Mutations in an antibody Fv directed at a GIY-YIG nuclease superfamily protein

The surface covered by the binder centres on a helix bearing both hydrophobic and charged side chains, and extends onto neighbouring loops and a strand. It belongs to a GIY-YIG nuclease superfamily protein from Bacteroidota. All structures and binding outcomes here are computed, not measured.

Target sequence: MFTVYILYSHKFNQIYIGYTSDLPNRFLSHNELATKGHTIKYRPWVIAYTEEYQSKTEAIKRENYLKSTQGRKFARDIIQEKFDSPDG

Starting Fv: VH: QVQLVQSGAEVKKPGSSVKVSCKASGYTFTNDIFSWVRQAPGQGLEYLGYILAEVGIANYNDKFKGRVTITADKSTSTAYMELSSLRSEDTAVYYCARHIVLLVNVVIEVWGQGTMVTVSS VL: DVVMTQSPLSLPVTLGQPASISCRSSQSVVDEDGYISLYWFQQRPGQSPRRLIYKVSELDSGVPDRFSGSGSGTDFTLKISRVEAEDVGVYYCMQRKQSQQTFGQGTKLEIK

Numbering is sequential along each chain. Binder residues are marked heavy or light; unmarked residues are the target's. Each variant is compared with the parent, the best design so far, and its mutations are carried forward only where stated.

(1) The variant with aspartate in place of heavy His99 is predicted to be affinity-lowering. The histidine rests against Leu28, whereas the variant cannot be placed reliably on the target. A negative charge near Leu28 and Glu32 may be unfavourable.

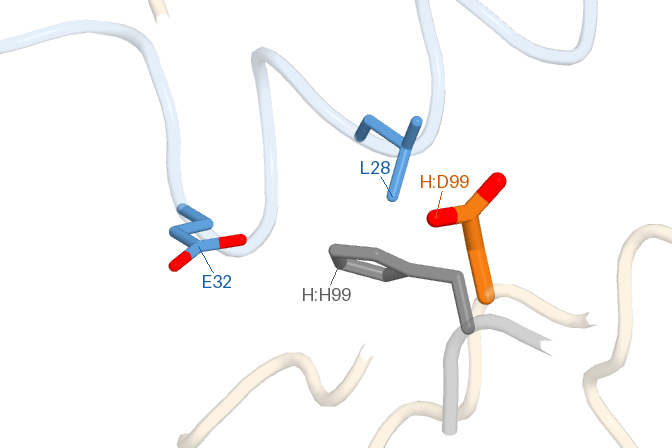
Aspartate (orange) in place of heavy His99 (gray), with target Leu28 and Glu32 (blue). Throughout, dashed lines are the polar contacts of just the one model drawn; the discussion ignores those that don't recur across predictions.

(2) With alanine in place of heavy Leu52 and tryptophan in place of heavy Glu54, variant and parent are expected to bind about equally. Alanine gives up most of the packing against Leu23, Pro24, Phe27 and Ile47, and tryptophan trades the Lys82 salt bridge for packing. New contacts elsewhere, including a salt bridge to Arg26, may compensate.

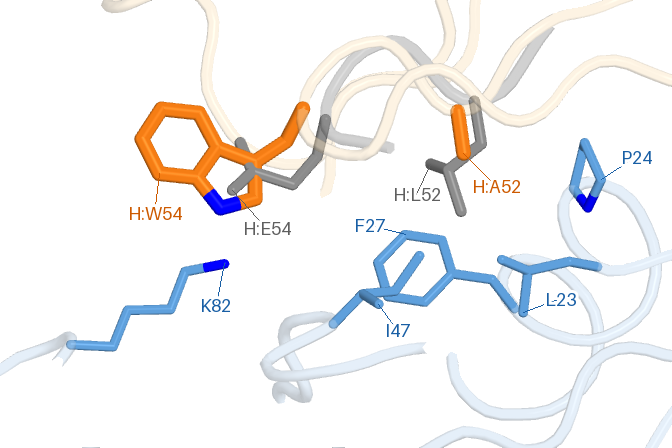
Alanine and tryptophan in place of heavy Leu52 and Glu54, with target Leu23, Pro24, Phe27, Ile47 and Lys82.

(3) According to the model, aspartate in place of light Tyr35 leaves binding essentially unaffected. The ring lies against Ser29, Leu33 and Ala34; aspartate keeps the Ala34 contact and hydrogen-bonds to Thr35, apparently offsetting the lost packing.

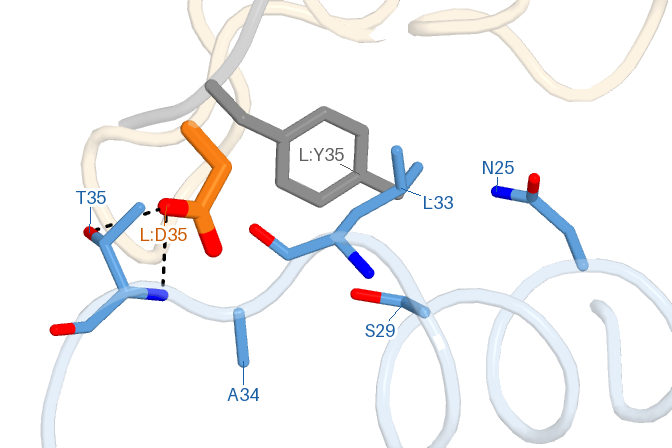
Aspartate in place of light Tyr35, with target Ser29, Leu33, Ala34 and Thr35.

(4) Leucine in place of heavy Asn105, with aspartate, methionine and glycine in place of light Tyr35, Arg96 and Ser99, produces roughly equivalent predicted binding. Leucine meets Pro44 where asparagine met Arg43. The aspartate abandons the tyrosine's contacts and only grazes Arg26, while the other two mutations remove marginal contacts.

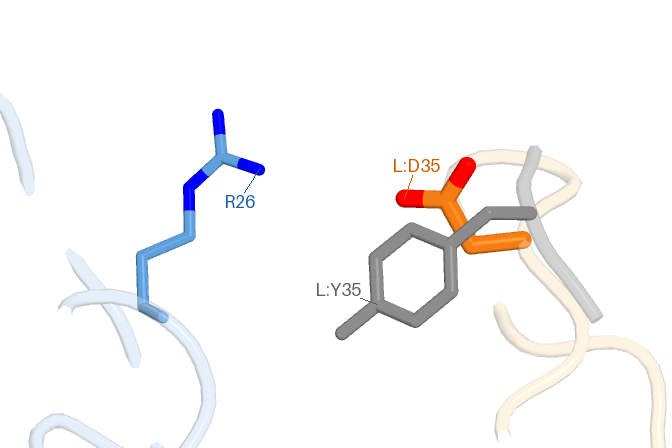
Aspartate in place of light Tyr35 near target Arg26, with the parent overlaid on the variant's pose.

(5) The variant with tyrosine in place of heavy His99 is modelled as affinity-preserving. The Leu28 contact disappears, while other residues gain contacts with Asn25 and Phe27. This suggests that the earlier aspartate suffers more from its own chemistry than from the missing histidine.

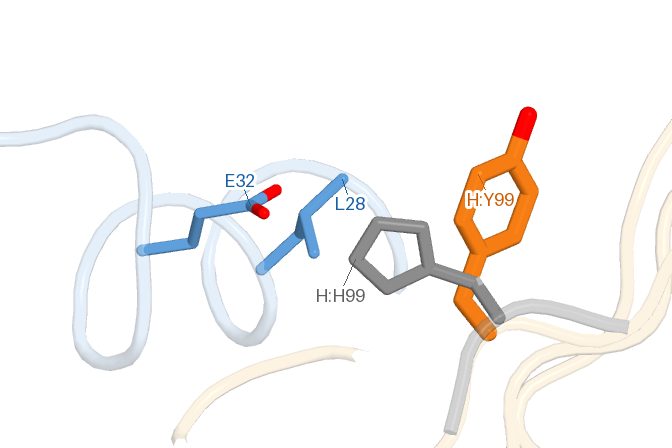
Tyrosine in place of heavy His99, with target Leu28 and Glu32.

(6) With glutamate in place of light Asp33 and tyrosine in place of light Gln98, the variant is predicted to bind much like the parent. The longer acid keeps the Arg26 salt bridge but drops the hydrogen bond to Ser29. Tyrosine loses only a glancing contact with Asp22.

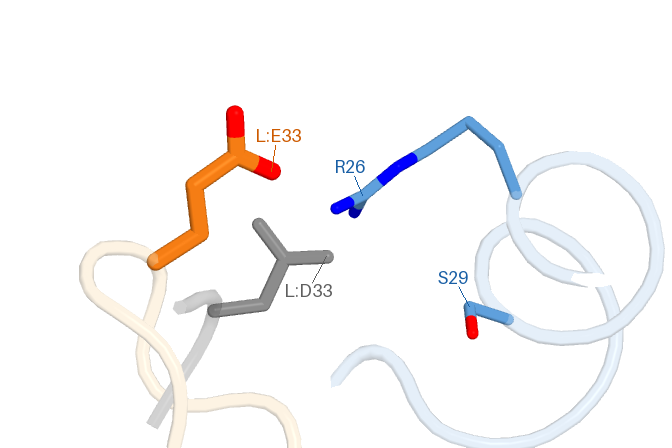
Glutamate in place of light Asp33, with target Arg26 and Ser29.

(7) In the model, tryptophan in place of light Asp33 and isoleucine in place of light Tyr39 leave binding about unchanged. Tryptophan lies against Arg26, and isoleucine loses a faint contact with Leu33. Aromatic rings pair well with arginine, which may make up for the lost salt bridge.

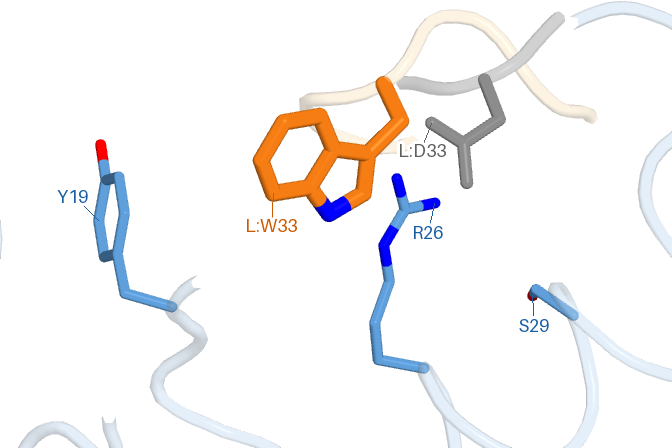
Tryptophan in place of light Asp33, with target Tyr19, Arg26 and Ser29.

(8) Leucine in place of heavy Asn31, with tyrosine in place of heavy Asn59, produces looser predicted binding. In the parent, the first asparagine contacts Val46 and the second hydrogen-bonds to Asp22. Larger side chains may fit poorly, but the variant's binding mode is uncertain and neither mutation is tested alone.

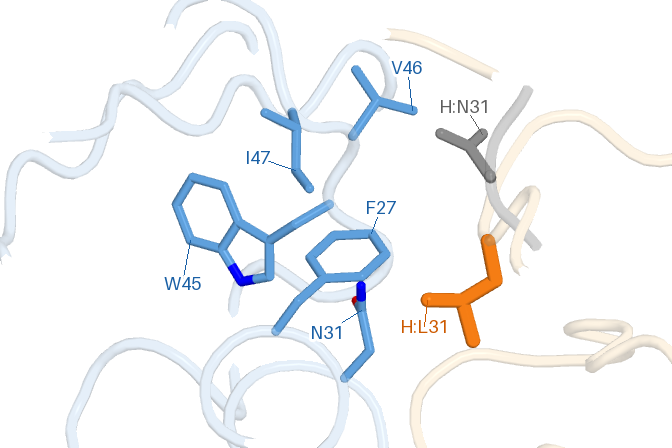
Leucine in place of heavy Asn31, with target Phe27, Val46 and Ile47.

(9) The variant with histidine in place of heavy Val55 is computed to be affinity-preserving. Packing shifts from Thr50 to Ile47, suggesting that this strand accommodates a larger, more polar neighbour without benefit.

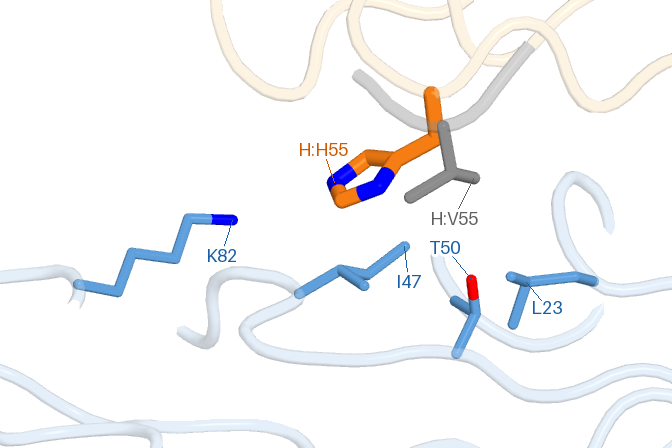
Histidine in place of heavy Val55, with target Leu23, Ile47, Thr50 and Lys82.

(10) With arginine in place of heavy Leu102, the variant is predicted to bind far more tightly, and it becomes the parent. Leucine only brushes Pro44 and arginine has no stable partner, so local contacts do not explain the gain. Elsewhere, heavy Tyr50 and heavy Asn59 add hydrogen bonds to the backbone of Asn25 and Ser21, respectively, and heavy Asn31 reaches Phe27, while some packing against Arg43 and Glu32 is lost.

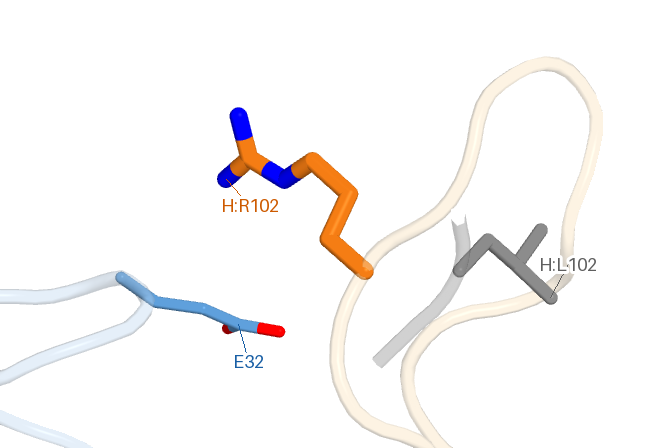
Arginine in place of heavy Leu102, with target Glu32.

(11) According to the model, aspartate and serine in place of heavy Asn31 and Glu109, with aspartate and glycine in place of light Tyr35 and Ser99, greatly decrease binding. Of these sites, only light position 35 changes partners, making the exchange tolerated in variant 3. Hydrogen bonds to Ser21 and Asn25 vanish elsewhere and may contribute, but no single mutation can be blamed.

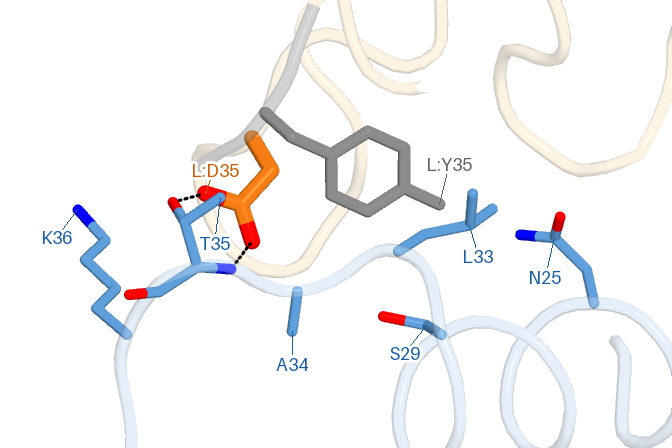
Aspartate in place of light Tyr35, with target Ser29, Leu33, Ala34 and Thr35.

(12) Valine and glycine in place of heavy Ile33 and Asn105, with leucine and tryptophan in place of light Val29 and Gln101, produce tighter predicted binding. All four are carried forward. Where glutamine had no lasting contact, tryptophan hydrogen-bonds to Asn25 and packs against it and Leu28, a mixed patch suited to an indole. Valine retains Pro24 and Leu28, glycine skims the target, and leucine stays clear. Tryptophan is a plausible contributor, although its effect is not isolated.

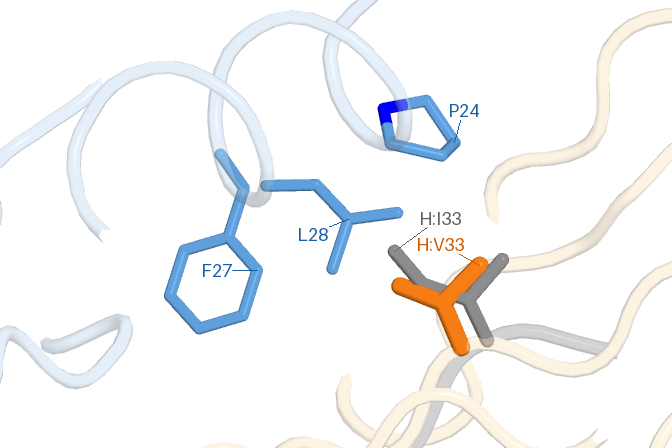
Valine in place of heavy Ile33, with target Pro24, Phe27 and Leu28.

(13) The variant with leucine in place of heavy Arg102 and proline in place of light Gln100 is predicted to be affinity-enhancing and becomes the parent. Arginine and leucine both merely graze Pro44, and neither light residue engages the target, so contacts offer no explanation. Proline might stiffen the loop bearing light Trp101; the arginine appears dispensable in this setting.

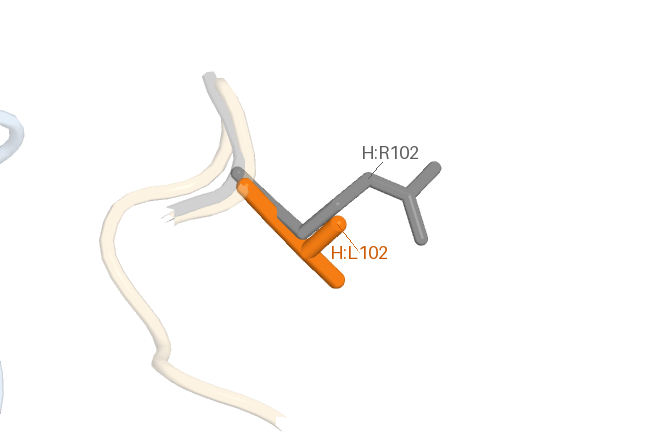
Leucine in place of heavy Arg102, with no target residue near enough to draw.

(14) With valine in place of light Leu29, variant and parent are expected to bind about equally. Neither residue holds a target contact, suggesting that leucine contributes little to variant 12. The parent retains it.

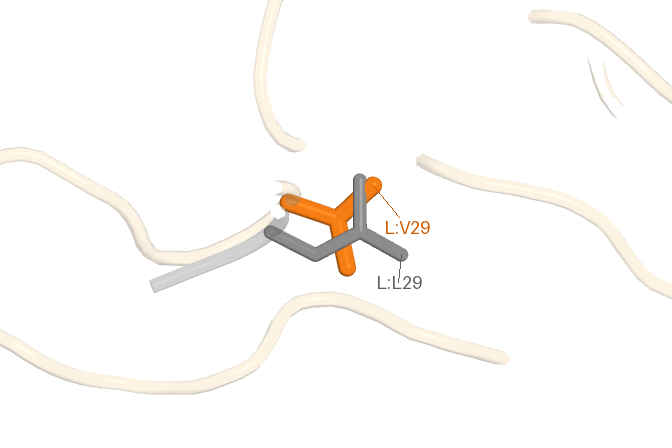
Valine in place of light Leu29, with no target residue in drawing range.

(15) In the model, methionine and arginine in place of heavy His99 and Val107, with asparagine and glutamine in place of light Lys55 and Trp101, sharply decrease binding. The parent's residues cover Asn25, Leu28, Asn31, Glu32 and Leu33 along the target helix. The variant has no dependable placement, so disruption of this packing is only an inference.

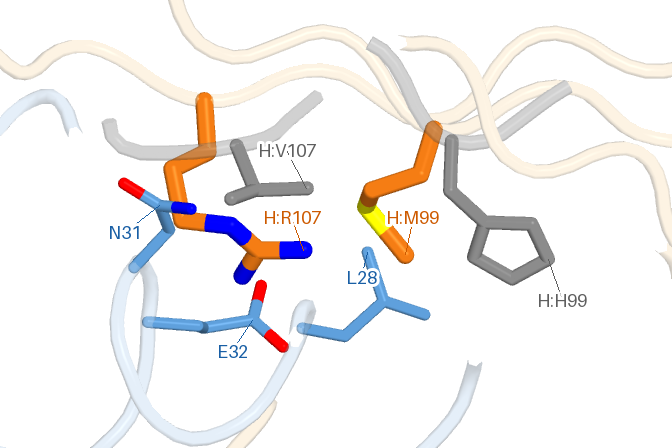
Methionine and arginine in place of heavy His99 and Val107, overlaid on the parent's pose, with target Leu28, Asn31 and Glu32.

(16) Aspartate and glutamine in place of heavy Asn31 and Ile57, with aspartate and methionine in place of light Tyr35 and Arg96, produce looser predicted binding. Glutamine adds hydrogen bonds to Thr3 and Glu52, the light aspartate bonds to Thr35, and the other sites keep their backbone bonds to Ile47 and Asn25. These additions may not repay the cost of burying polar groups, or the contacts lost elsewhere with Asp22, Asn25 and Glu32.

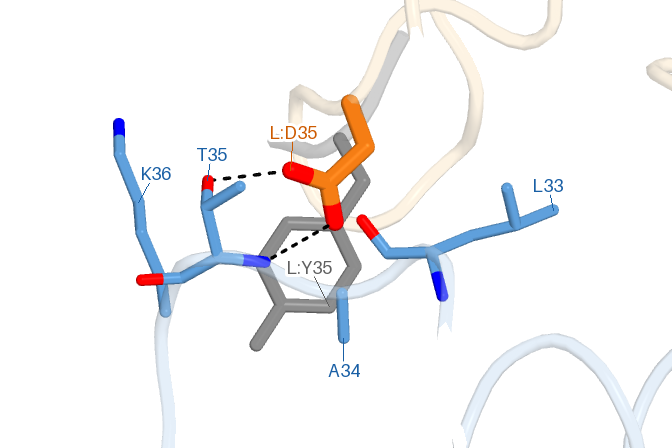
Aspartate in place of light Tyr35, with target Leu33, Ala34, Thr35 and Lys36.

(17) The variant with methionine in place of heavy Ile51 and glutamine in place of heavy Val107 is modelled as strongly affinity-lowering. Glutamine preserves packing against target Asn31 and Glu32 and adds a hydrogen bond to the former's backbone; methionine, like isoleucine, scarcely reaches Pro24. The contacts do not account for the loss.

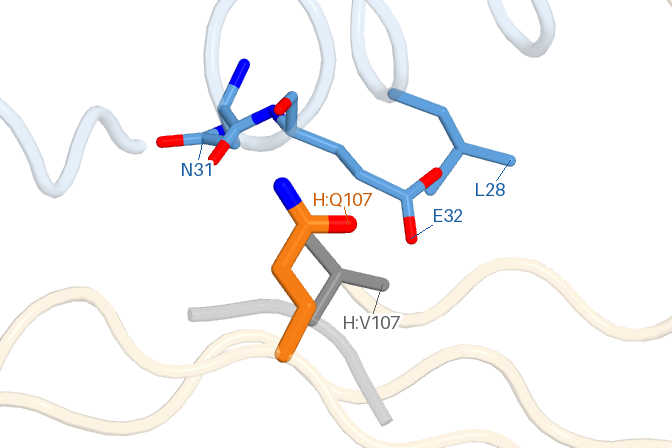
Glutamine in place of heavy Val107, with target Leu28, Asn31 and Glu32.

(18) With phenylalanine in place of heavy Tyr50 and arginine in place of light Tyr39, the variant is predicted to bind far more weakly. Lacking the hydroxyl, phenylalanine loses the Asp22 hydrogen bond and the packing against Asp22 and Asn25, keeping only Pro24. Arginine, despite its complementary charge, does not replace the tyrosine's hydrogen bond to Glu32. Either loss could be responsible.

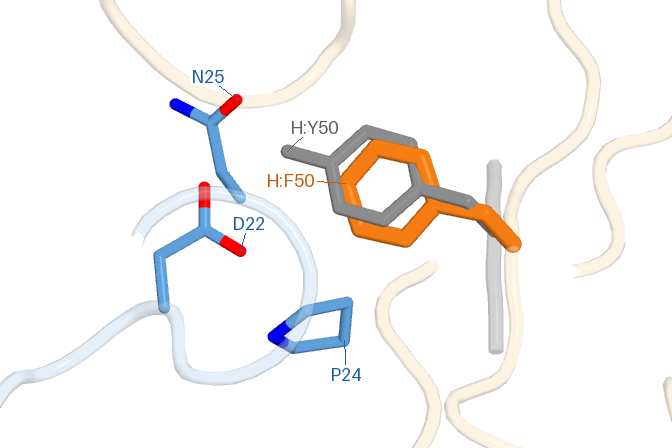
Phenylalanine in place of heavy Tyr50, with target Asp22, Pro24 and Asn25.

The best design is variant 13, predicted to bind far better than the starting Fv, with moderate confidence in its interface. It differs from the start by heavy Val33 and Gly105 and light Leu29, Pro100 and Trp101.

Final Fv: VH: QVQLVQSGAEVKKPGSSVKVSCKASGYTFTNDVFSWVRQAPGQGLEYLGYILAEVGIANYNDKFKGRVTITADKSTSTAYMELSSLRSEDTAVYYCARHIVLLVGVVIEVWGQGTMVTVSS VL: DVVMTQSPLSLPVTLGQPASISCRSSQSLVDEDGYISLYWFQQRPGQSPRRLIYKVSELDSGVPDRFSGSGSGTDFTLKISRVEAEDVGVYYCMQRKQSPWTFGQGTKLEIK

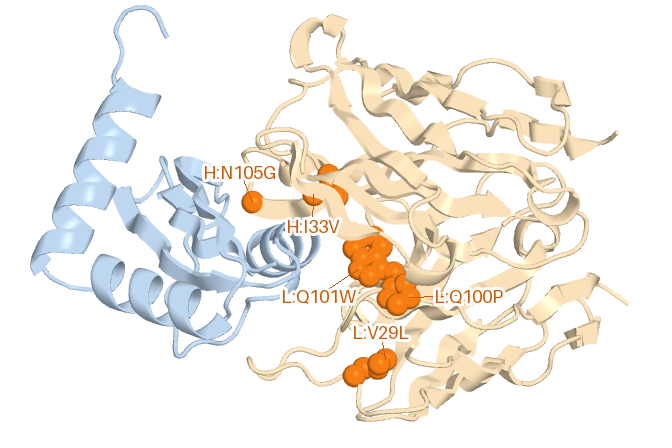
The final complex, with the target pale blue, the binder pale orange and side chains that differ from the start as orange spheres.

Overall, the predictions favour hydrophobic cover over target Leu23, Pro24, Phe27 and Leu28, supplied by heavy Val33, Leu52, Ile57 and Val101 and by light Trp101, which also hydrogen-bonds to Asn25. The flanking acids appear to need well-placed polar partners: heavy Tyr50 and Asn59 for target Asp22, and light Tyr39 and Arg51 for target Glu32. Heavy Asn31 and heavy Val107 are best left as a small amide and a compact hydrophobe, since every variant changing either fares worse, though always alongside other mutations.

The edges are more tolerant in the models: light position 33 accepts an acid or tryptophan against Arg26, light position 35 tyrosine or, as a lone mutation, aspartate, and heavy position 55 valine or histidine. The predictions disfavour aspartate at heavy position 99, replacing both acid-binding tyrosines together, and gaining peripheral hydrogen bonds while losing contacts with Asp22, Asn25 and Glu32.